# A nanobody against ribosome-binding factor A

The target is ribosome-binding factor A from a Chloroflexota bacterium.

Target sequence: MTRRTDRIAGLLQREIGRLTTGRLKDPRLSRFVTIAHVKVSADLGHATVAVTVAGTQDDAREALAGLRSASGYIKRELHQRLNLKRTPELHFVRDTAIEEGDRVLSLLDDIKEQG

Starting nanobody, numbered sequentially rather than by an antibody scheme: QVQLQESGGGLVQAGGSLRLSCAVSGSILSFNAMDWYRQAPGKQRELVASLTRFGSTIYADSVKGRFTITRDNAKNTVYLQMNSLKPEDTAVYYCHALKYLGGNLFLTEEYWGQGTQVTVSS

Backbone model:
Amino acid sequence: MTRRTDRIAGLLQREIGRLTTGRLKDPRLSRFVTIAHVKVSADLGHATVAVTVAGTQDDAREALAGLRSASGYIKRELHQRLNLKRTPELHFVRDTAIEEGDRVLSLLDDIKEQG
Amino acid sequence: QVQLQESGGGLVQAGGSLRLSCAVSGSILSFNAMDWYRQAPGKQRELVASLTRFGSTIYADSVKGRFTITRDNAKNTVYLQMNSLKPEDTAVYYCHALKYLGGNLFLTEEYWGQGTQVTVSS
């Protein structure tokens, strides 16, 4: 499970990075936004995507809001490119939050154990 | 229609300075970024400087320390102060504005000025 989730996380990181580098029309953002790492939940249903955003905290909030607004588009592109049977739901967080990413995945795992 | 109008270009000797202006026919804070690009003959257009609506700046490596992008929100004008100019800075300089549609980073509207020529003689 850990090796499988790590492999899927690596695929997601690479493909989301390709979208942000090659598909963003704002050339400033292809320099601003970096996909730092991805963590995938044990059931493979959820992925936390940590991003680095250059600039102020307001710039980072705007970029995160924009990525969250585009999450359906991104998920569709990933589904088409990776041919996964199930594409995880994407949760974008700022990279300064490795602990927050772990907490989100832990909470999601806890919810599934209860349900 | 939003219009961008550059001014301040011209001929200058190496080591000299120029200040470019870009007047915007609407509020510059309605855009997510205001930028300067340049294009030398036979080359691709390249980003020179970018200024977000929150005040963050990005510069091309070739101009860092020499160029400064600023704005005056009350006048809806963006500036590019160009110091220590070199012959390789010779290009048409374009003002650019960018807005995200519906907040989506993959959907943008872009606006370009007509360009202003900067020529740096050795």
């Amino acid at each position: 499970m850990t090796r499988r989730t790590d492999r899927i996380a690596g695929l997601l990181q690479r493909e989301i990075g390709r979208l942000t580098t090659g598909r963003l029309k704002d050339p400033r953002l292809s320099r601003f936004v970096t996909i730092a790492h991805v963590k995938v939940s044990a059931d493979l249903g959820h992925a936390t995507v940590a991003v680095t955003v250059a600039g102020t905290q307001d710039d980072a909030r705007e970029a995160l809001a924009g990525l969250r607004s585009a999450s359906g588009y991104i998920k569709r592109e990933l589904h088409q490119r990776l041919n996964l049977k199930r594409t995880p739901e994407l949760h974008f967080v700022r990279d300064t939050a490795i602990e927050e990413g772990d907490r989100v995945l832990s909470l999601l795992d806890d919810i599934k154990e209860q349900g | 229609q939003v219009q961008l109008q550059e001014s301040g270009g011209g001929l200058v000797q190496a080591g000299g300075s120029l200040r470019l202006s870009c007047a915007v026919s609407g509020s510059i804070l309605s855009f997510n970024a205001m930028d300067w690009y340049r294009q030398a003959p036979g080359k691709q257009r390249e980003l020179v400087a970018s200024l977000t609506r929150f005040g963050s700046t990005i510069y091309a490596d070739s101009v860092k320390g020499r160029f400064t992008i600023t704005r005056d929100n009350a006048k809806n004008t963006v500036y590019l102060q160009m110091n220590s100019l070199k012959p390789e800075d010779t290009a048409v300089y374009y003002c650019h504005a960018l807005k995200y549609l519906g907040g989506n980073l993959f959907l943008t509207e872009e606006y370009w000025g007509q360009g202003t020529q900067v020529t740096v003689s050795s």

All structures and effects on binding here are computed predictions, and none has been measured.

## CDR3 and the target surface beneath it

The first candidate is L105S. In the starting design, which is the incumbent at this point, CDR3 residue Leu105 rests on the target's Leu29, Ala63, Gly66 and Leu67. Of the two, the incumbent is predicted to be the better binder. The variant has no reliable placement on the target. Serine is small and polar, so the likely cost in this sequence is the lost cover over a hydrophobic patch.

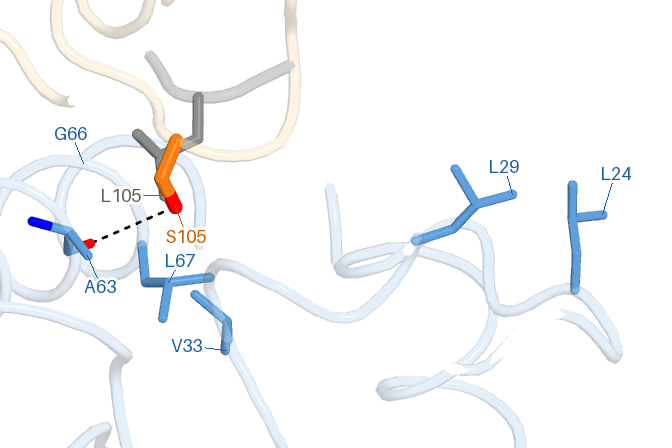
L105S near target Leu29, Ala63, Gly66 and Leu67, with the old side chain gray, the new one orange and target residues blue, as in the other close-ups. The close-ups each come from a single predicted structure, whose polar contacts are dashed; the text counts only contacts that most of the models share.

N104F changes the neighboring binder residue, Asn104, which lies against target Ala70. After this edit, the binder is expected to bind much more loosely, and its position becomes uncertain. An aromatic ring may be too bulky to fit so close to the target helix.

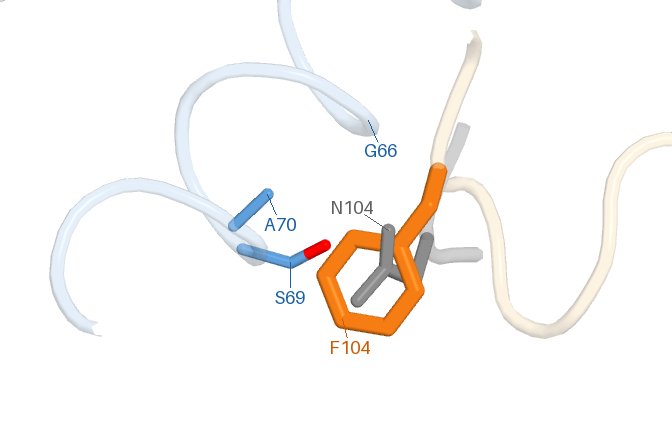
N104F with target Gly66, Ser69 and Ala70.

L98Y replaces Leu98, a CDR3 residue touching Asp26 in a target loop. For binding, the edit is predicted to be detrimental. No clear binding mode emerges, perhaps because the longer, rigid tyrosine cannot fit where leucine does.

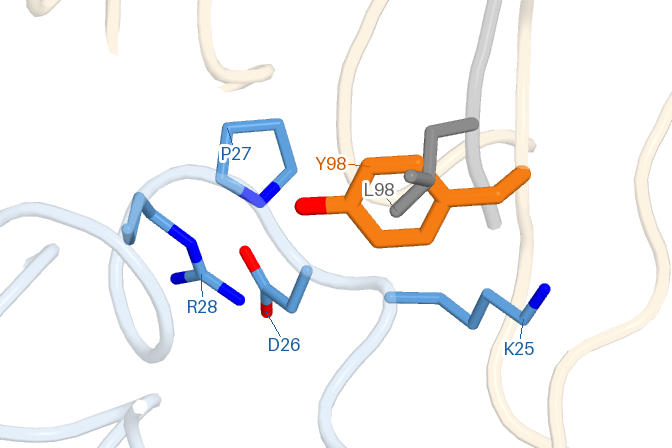
L98Y beside the target stretch from Lys25 to Arg28.

## CDR1 and CDR2 at the acidic patch

F54Y adds a hydroxyl to CDR2 residue Phe54, whose ring lies across the target's Asp58, Asp59 and Glu62. The modelled hold on the target is about unchanged, so the incumbent stays. Tyrosine touches the same residues, which suggests that the ring supplies the contact and the hydroxyl adds little.

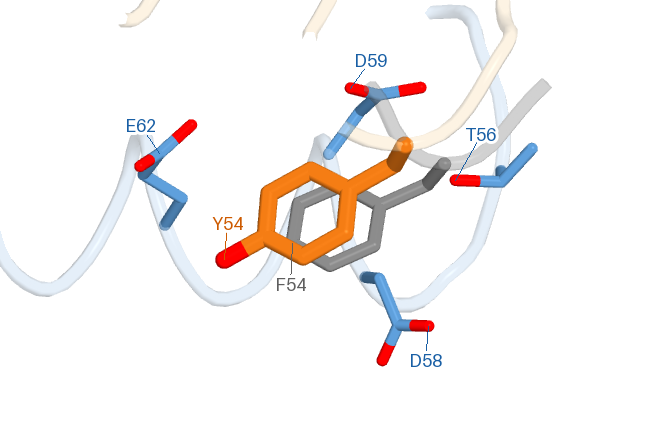
F54Y with target Thr56, Asp58, Asp59 and Glu62.

N32I edits Asn32 in CDR1, which hydrogen-bonds to target Glu62. The predicted interface after this edit is far less stable, and the binder has no well-defined position. Isoleucine's side chain cannot form that bond, and it probably leaves a charged group facing hydrocarbon.

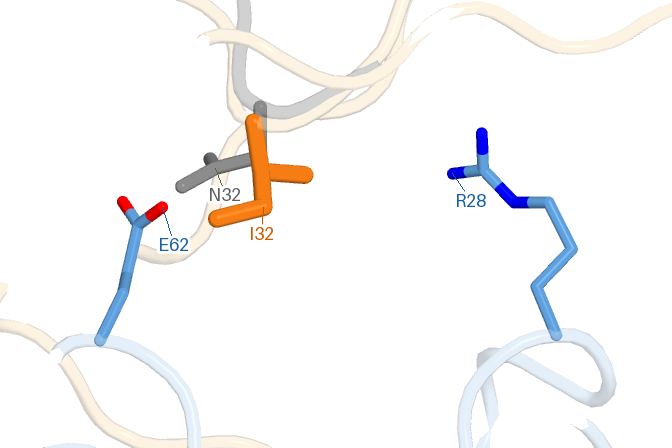
N32I with target Arg28 and Glu62.

T52E concerns Thr52 in CDR2, which sits against the target's Arg28, Phe32 and Asp59 and hydrogen-bonds to Asp59. With glutamate here, predicted affinity falls sharply and the complex is no longer modelled with confidence. The edit likely trades a hydrogen bond for repulsion from Asp59, in a space better suited to a short side chain.

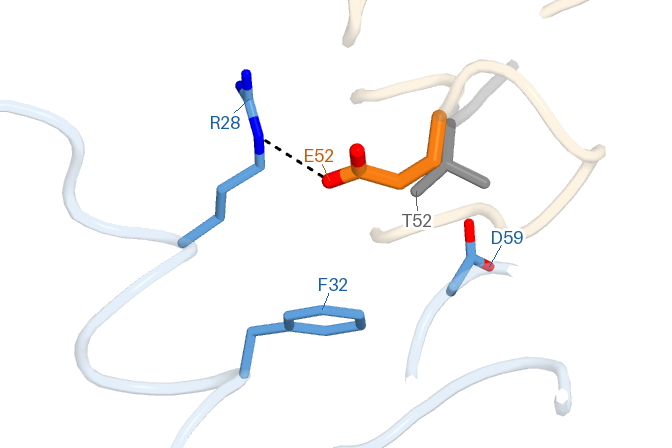
T52E with target Arg28, Phe32 and Asp59.

## CDR3 and the residues around it

The next candidate is A33T+S50T+L105S+E109N. The binder's Ala33 (CDR1) and Ser50 (CDR2) only graze target Arg28. In CDR3, Leu105 covers the hydrophobic patch and Glu109 makes no lasting contact. Of the two designs, the variant is predicted to be by far the better binder, and it becomes the incumbent with all four edits.

Thr33 now brushes the target's Asp26, Pro27 and Arg28, Thr50 rests on Pro27, and Asn109 stays off the target. Ser105 lies against target Gly66 and hydrogen-bonds to its backbone through both main chain and side chain. The binder's Asn104 also gains contact with target Ser69.

L105S alone is unfavorable, so its effect evidently depends on the rest of the sequence. Glycine leaves its backbone accessible, and the accompanying edits may help seat the binder so that a small polar residue can reach it. No single edit can be credited.

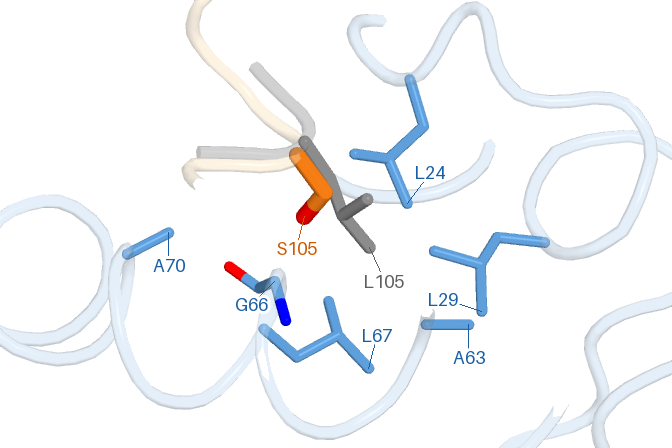
L105S with target Leu24, Leu29, Ala63, Gly66, Leu67 and Ala70.

L107N replaces Leu107, a CDR3 residue with no consistent target contact. After this edit, the binder is predicted to bind more tightly, and the variant becomes the incumbent. Asn107 does not engage the target either, so contacts do not explain the gain. A polar residue may suit an exposed position or favor the loop's bound shape.

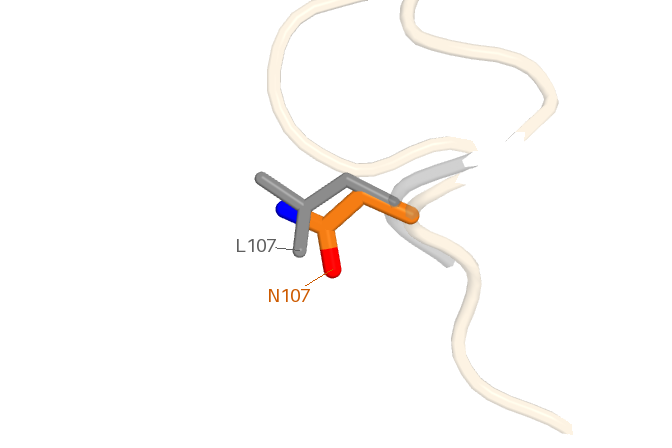
L107N, with no target residue near enough to be drawn.

E110G removes the side chain of CDR3 residue Glu110, which leans on target Lys25. For binding, this is predicted to be strongly detrimental, and no dependable arrangement of the complex remains. Glycine gives up both the contact and a negative charge near the lysine, and it may also make the loop too flexible.

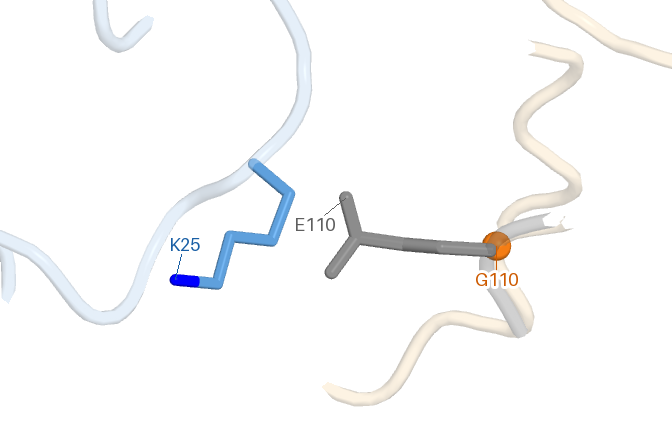
E110G near target Lys25, with the variant laid onto the earlier design's pose.

F54Q+Y100M+N104Q+S105D alters CDR2 and CDR3 together. The binder's Phe54 covers the acidic patch, while Tyr100 hydrogen-bonds to target Asp26 and touches Gly66. Its Asn104 meets target Ser69 and Ala70, and its Ser105 bonds to the Gly66 backbone. With these edits, the modelled hold on the target loosens greatly, leaving the binder without a clear placement. Losing two aromatic rings and adding a charge beside the helix could each contribute, but this candidate cannot separate them.

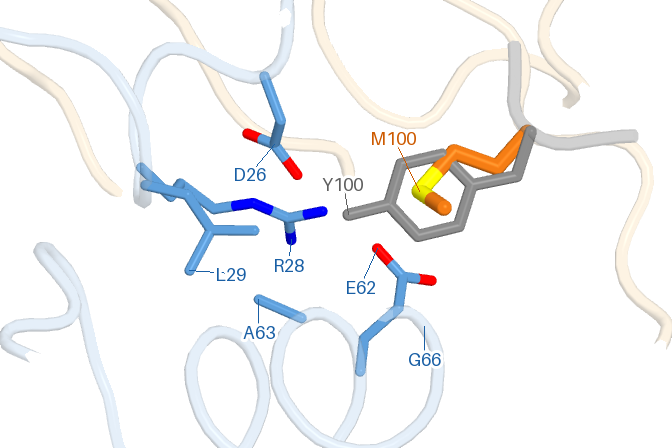
Y100M with target Asp26, Arg28, Leu29, Glu62 and Gly66, the variant laid onto the earlier design's pose.

L98R returns to the binder's Leu98, which now touches both Lys25 and Asp26 of the target. The interface after this edit is predicted to be much less stable. The binder adopts a different pose, in which Arg98 forms a salt bridge with target Asp95, away from the original site. Arginine and tyrosine both fare worse than leucine, which suggests that this position has little room for long or bulky side chains. Target Lys25 may also repel the new charge.

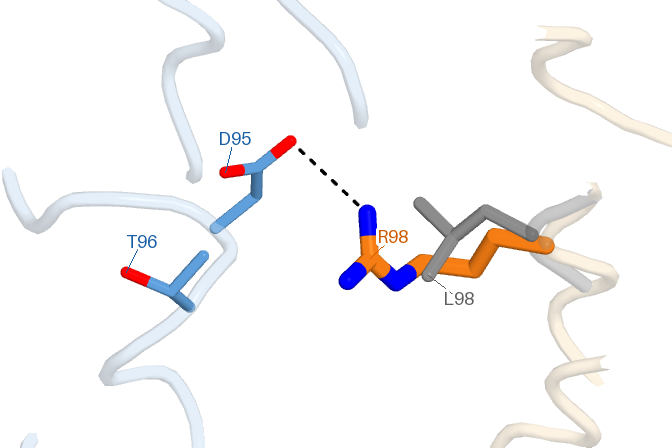
L98R with target Asp95 and Thr96, the old binder laid onto the new pose.

S105R puts a long, positive side chain in place of the binder's Ser105, the partner of the target's Gly66 backbone. Computed affinity for the target falls steeply. Arg105 forms backbone hydrogen bonds with target Ser69 instead. Binder Asn104 loses target Ala70, and binder Phe106 loses target Leu19 and Thr20.

New contacts appear elsewhere: the binder's Thr33 and Tyr100 engage target Arg28, and its Ile58 reaches target Arg31. They do not make up the difference. Arginine probably cannot fit against Gly66 and displaces the tip of the loop, partly unseating Phe106.

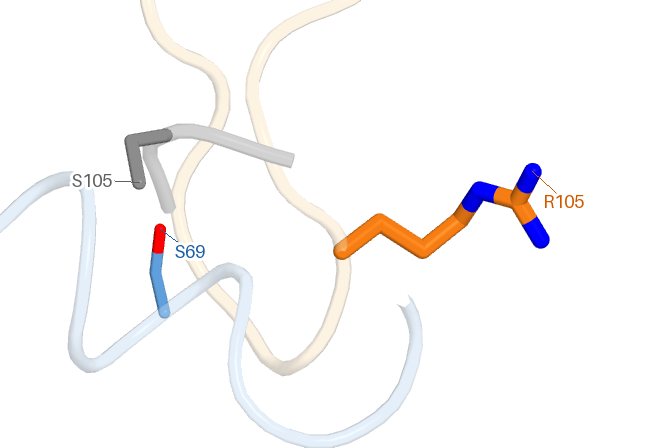
S105R with target Ser69, the old binder laid onto the new pose.

S105D swaps the same binder serine, with its bonds to target Gly66, for a short acidic residue. Of the two designs, the incumbent is expected to bind far better. The variant finds no convincing position. A carboxylate cannot donate a hydrogen bond to a backbone carbonyl and is costly to bury among leucines, which may explain the loss. This edit alone could account for the result of the earlier combination containing it, so that result says little about the other three edits.

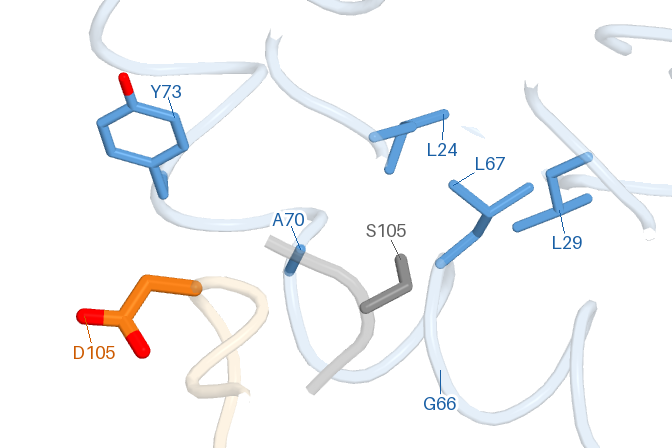
S105D with target Leu24, Leu29, Gly66, Leu67 and Ala70, the variant laid onto the earlier design's pose.

## CDR2 and its partners in CDR3

T50P edits CDR2 residue Thr50, which rests on target Pro27. After this edit, the binder is predicted to bind more loosely. Pro50 keeps that contact and adds the target's Arg31 and Phe32. The binder's Thr52 and Ser56 also reach Phe32, and its Thr33 settles against target Arg28.

However, binder Ser56 loses its hydrogen bond to the backbone of target Thr56, binder Ile58 leaves target Arg28, and binder Phe106 leaves target Thr20. Proline may distort the strand leading into CDR2 and shift the binder, at a cost that the added contacts do not repay.

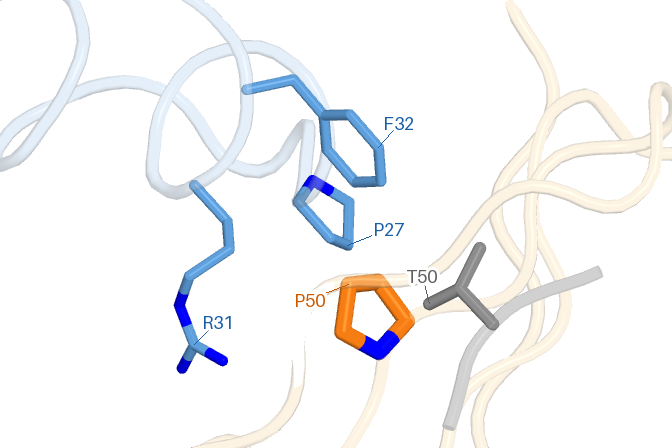
T50P with target Pro27, Arg31 and Phe32.

S56A+L98I+S105F+T108S also spans both loops. In CDR2, Ser56 hydrogen-bonds to target Asp59 and the Thr56 backbone. In CDR3, Leu98 touches target Lys25 and Asp26, Ser105 bonds to target Gly66, and Thr108 just brushes Lys25. For binding, the combination is predicted to be very detrimental, and the binder's placement becomes unreliable. Removing both serine hydroxyls and crowding Gly66 with a ring are plausible causes, though none of the edits is isolated.

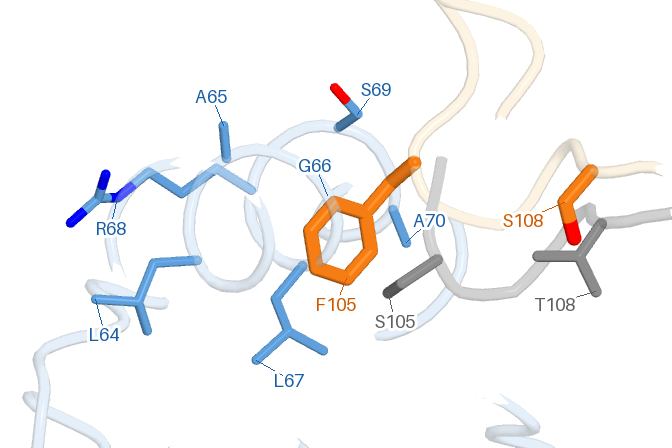
S105F and T108S with the target stretch from Leu64 to Ala70, the variant laid onto the earlier design's pose.

R53E+F54Y+S56Y+G102K changes three CDR2 residues and one in CDR3. The binder's Arg53 forms a salt bridge with target Glu62, Phe54 covers the acidic patch, and Ser56 bonds to target Thr56 and Asp59. Binder Gly102 makes only glancing contact with target Ser69. With these edits, the predicted hold on the target loosens drastically, and no trustworthy pose results. F54Y alone is about neutral in the starting design, so suspicion falls on the others. Reversing the charge opposite Glu62 is a likely problem, but the added bulk at positions 56 and 102 could matter too.

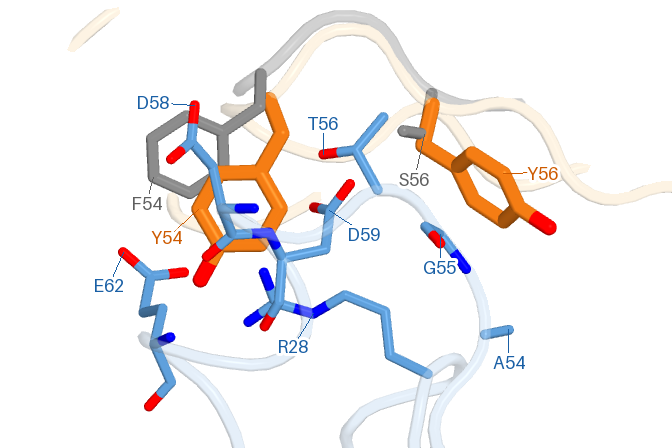
F54Y and S56Y with target Arg28, Thr56, Asp58, Asp59 and Glu62, the variant laid onto the earlier design's pose.

## The whole interface

The best design overall carries A33T+S50T+L105S+L107N+E109N. It is predicted to bind far better than the starting nanobody, and its interface is modelled with confidence.

Its sequence: QVQLQESGGGLVQAGGSLRLSCAVSGSILSFNTMDWYRQAPGKQRELVATLTRFGSTIYADSVKGRFTITRDNAKNTVYLQMNSLKPEDTAVYYCHALKYLGGNSFNTNEYWGQGTQVTVSS

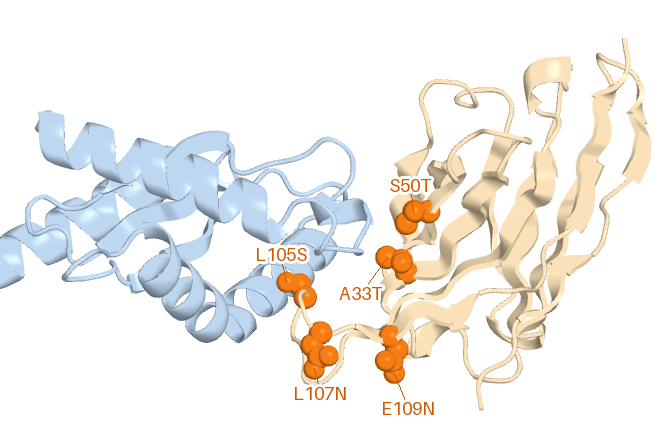
The final complex, with the target pale blue, the binder pale orange and the side chains that differ from the start as orange spheres.

At the target's acidic patch of Asp58, Asp59 and Glu62, the predictions favor hydrogen-bond donors, a positive charge and an aromatic cover. The binder's Asn32 and Arg53 engage Glu62, its short Thr52 and Ser56 bond to Asp59, and position 54 accepts phenylalanine or tyrosine. An acid at 52 or isoleucine at 32 is strongly disfavored.

Along the target's Lys25 to Arg28 stretch, the favored binder has a compact leucine at 98, tyrosine at 100 to bond with Asp26, and glutamate at 110 against Lys25. Its Thr33, Thr50 and framework Leu47 rest on target Pro27. Tyrosine or arginine at 98, glycine at 110 and proline at 50 all weaken predicted binding.

At the target helix bearing Gly66, Ser69 and Ala70, the predictions favor a close approach by CDR3. Binder position 104 suits asparagine over phenylalanine. Position 105 suits serine when the accompanying edits are present, and it tolerates neither arginine nor aspartate. The binder's Phe106, never edited, supplies a broad hydrophobic contact with the target's Leu19, Thr20, Arg23, Leu24, Ala70, Tyr73 and Ile74. Just off the interface, binder position 107 prefers asparagine to leucine. Overall, the predictions favor keeping the short polar anchors and the Phe106 ring seated, and avoiding edits that gain new contacts by displacing them.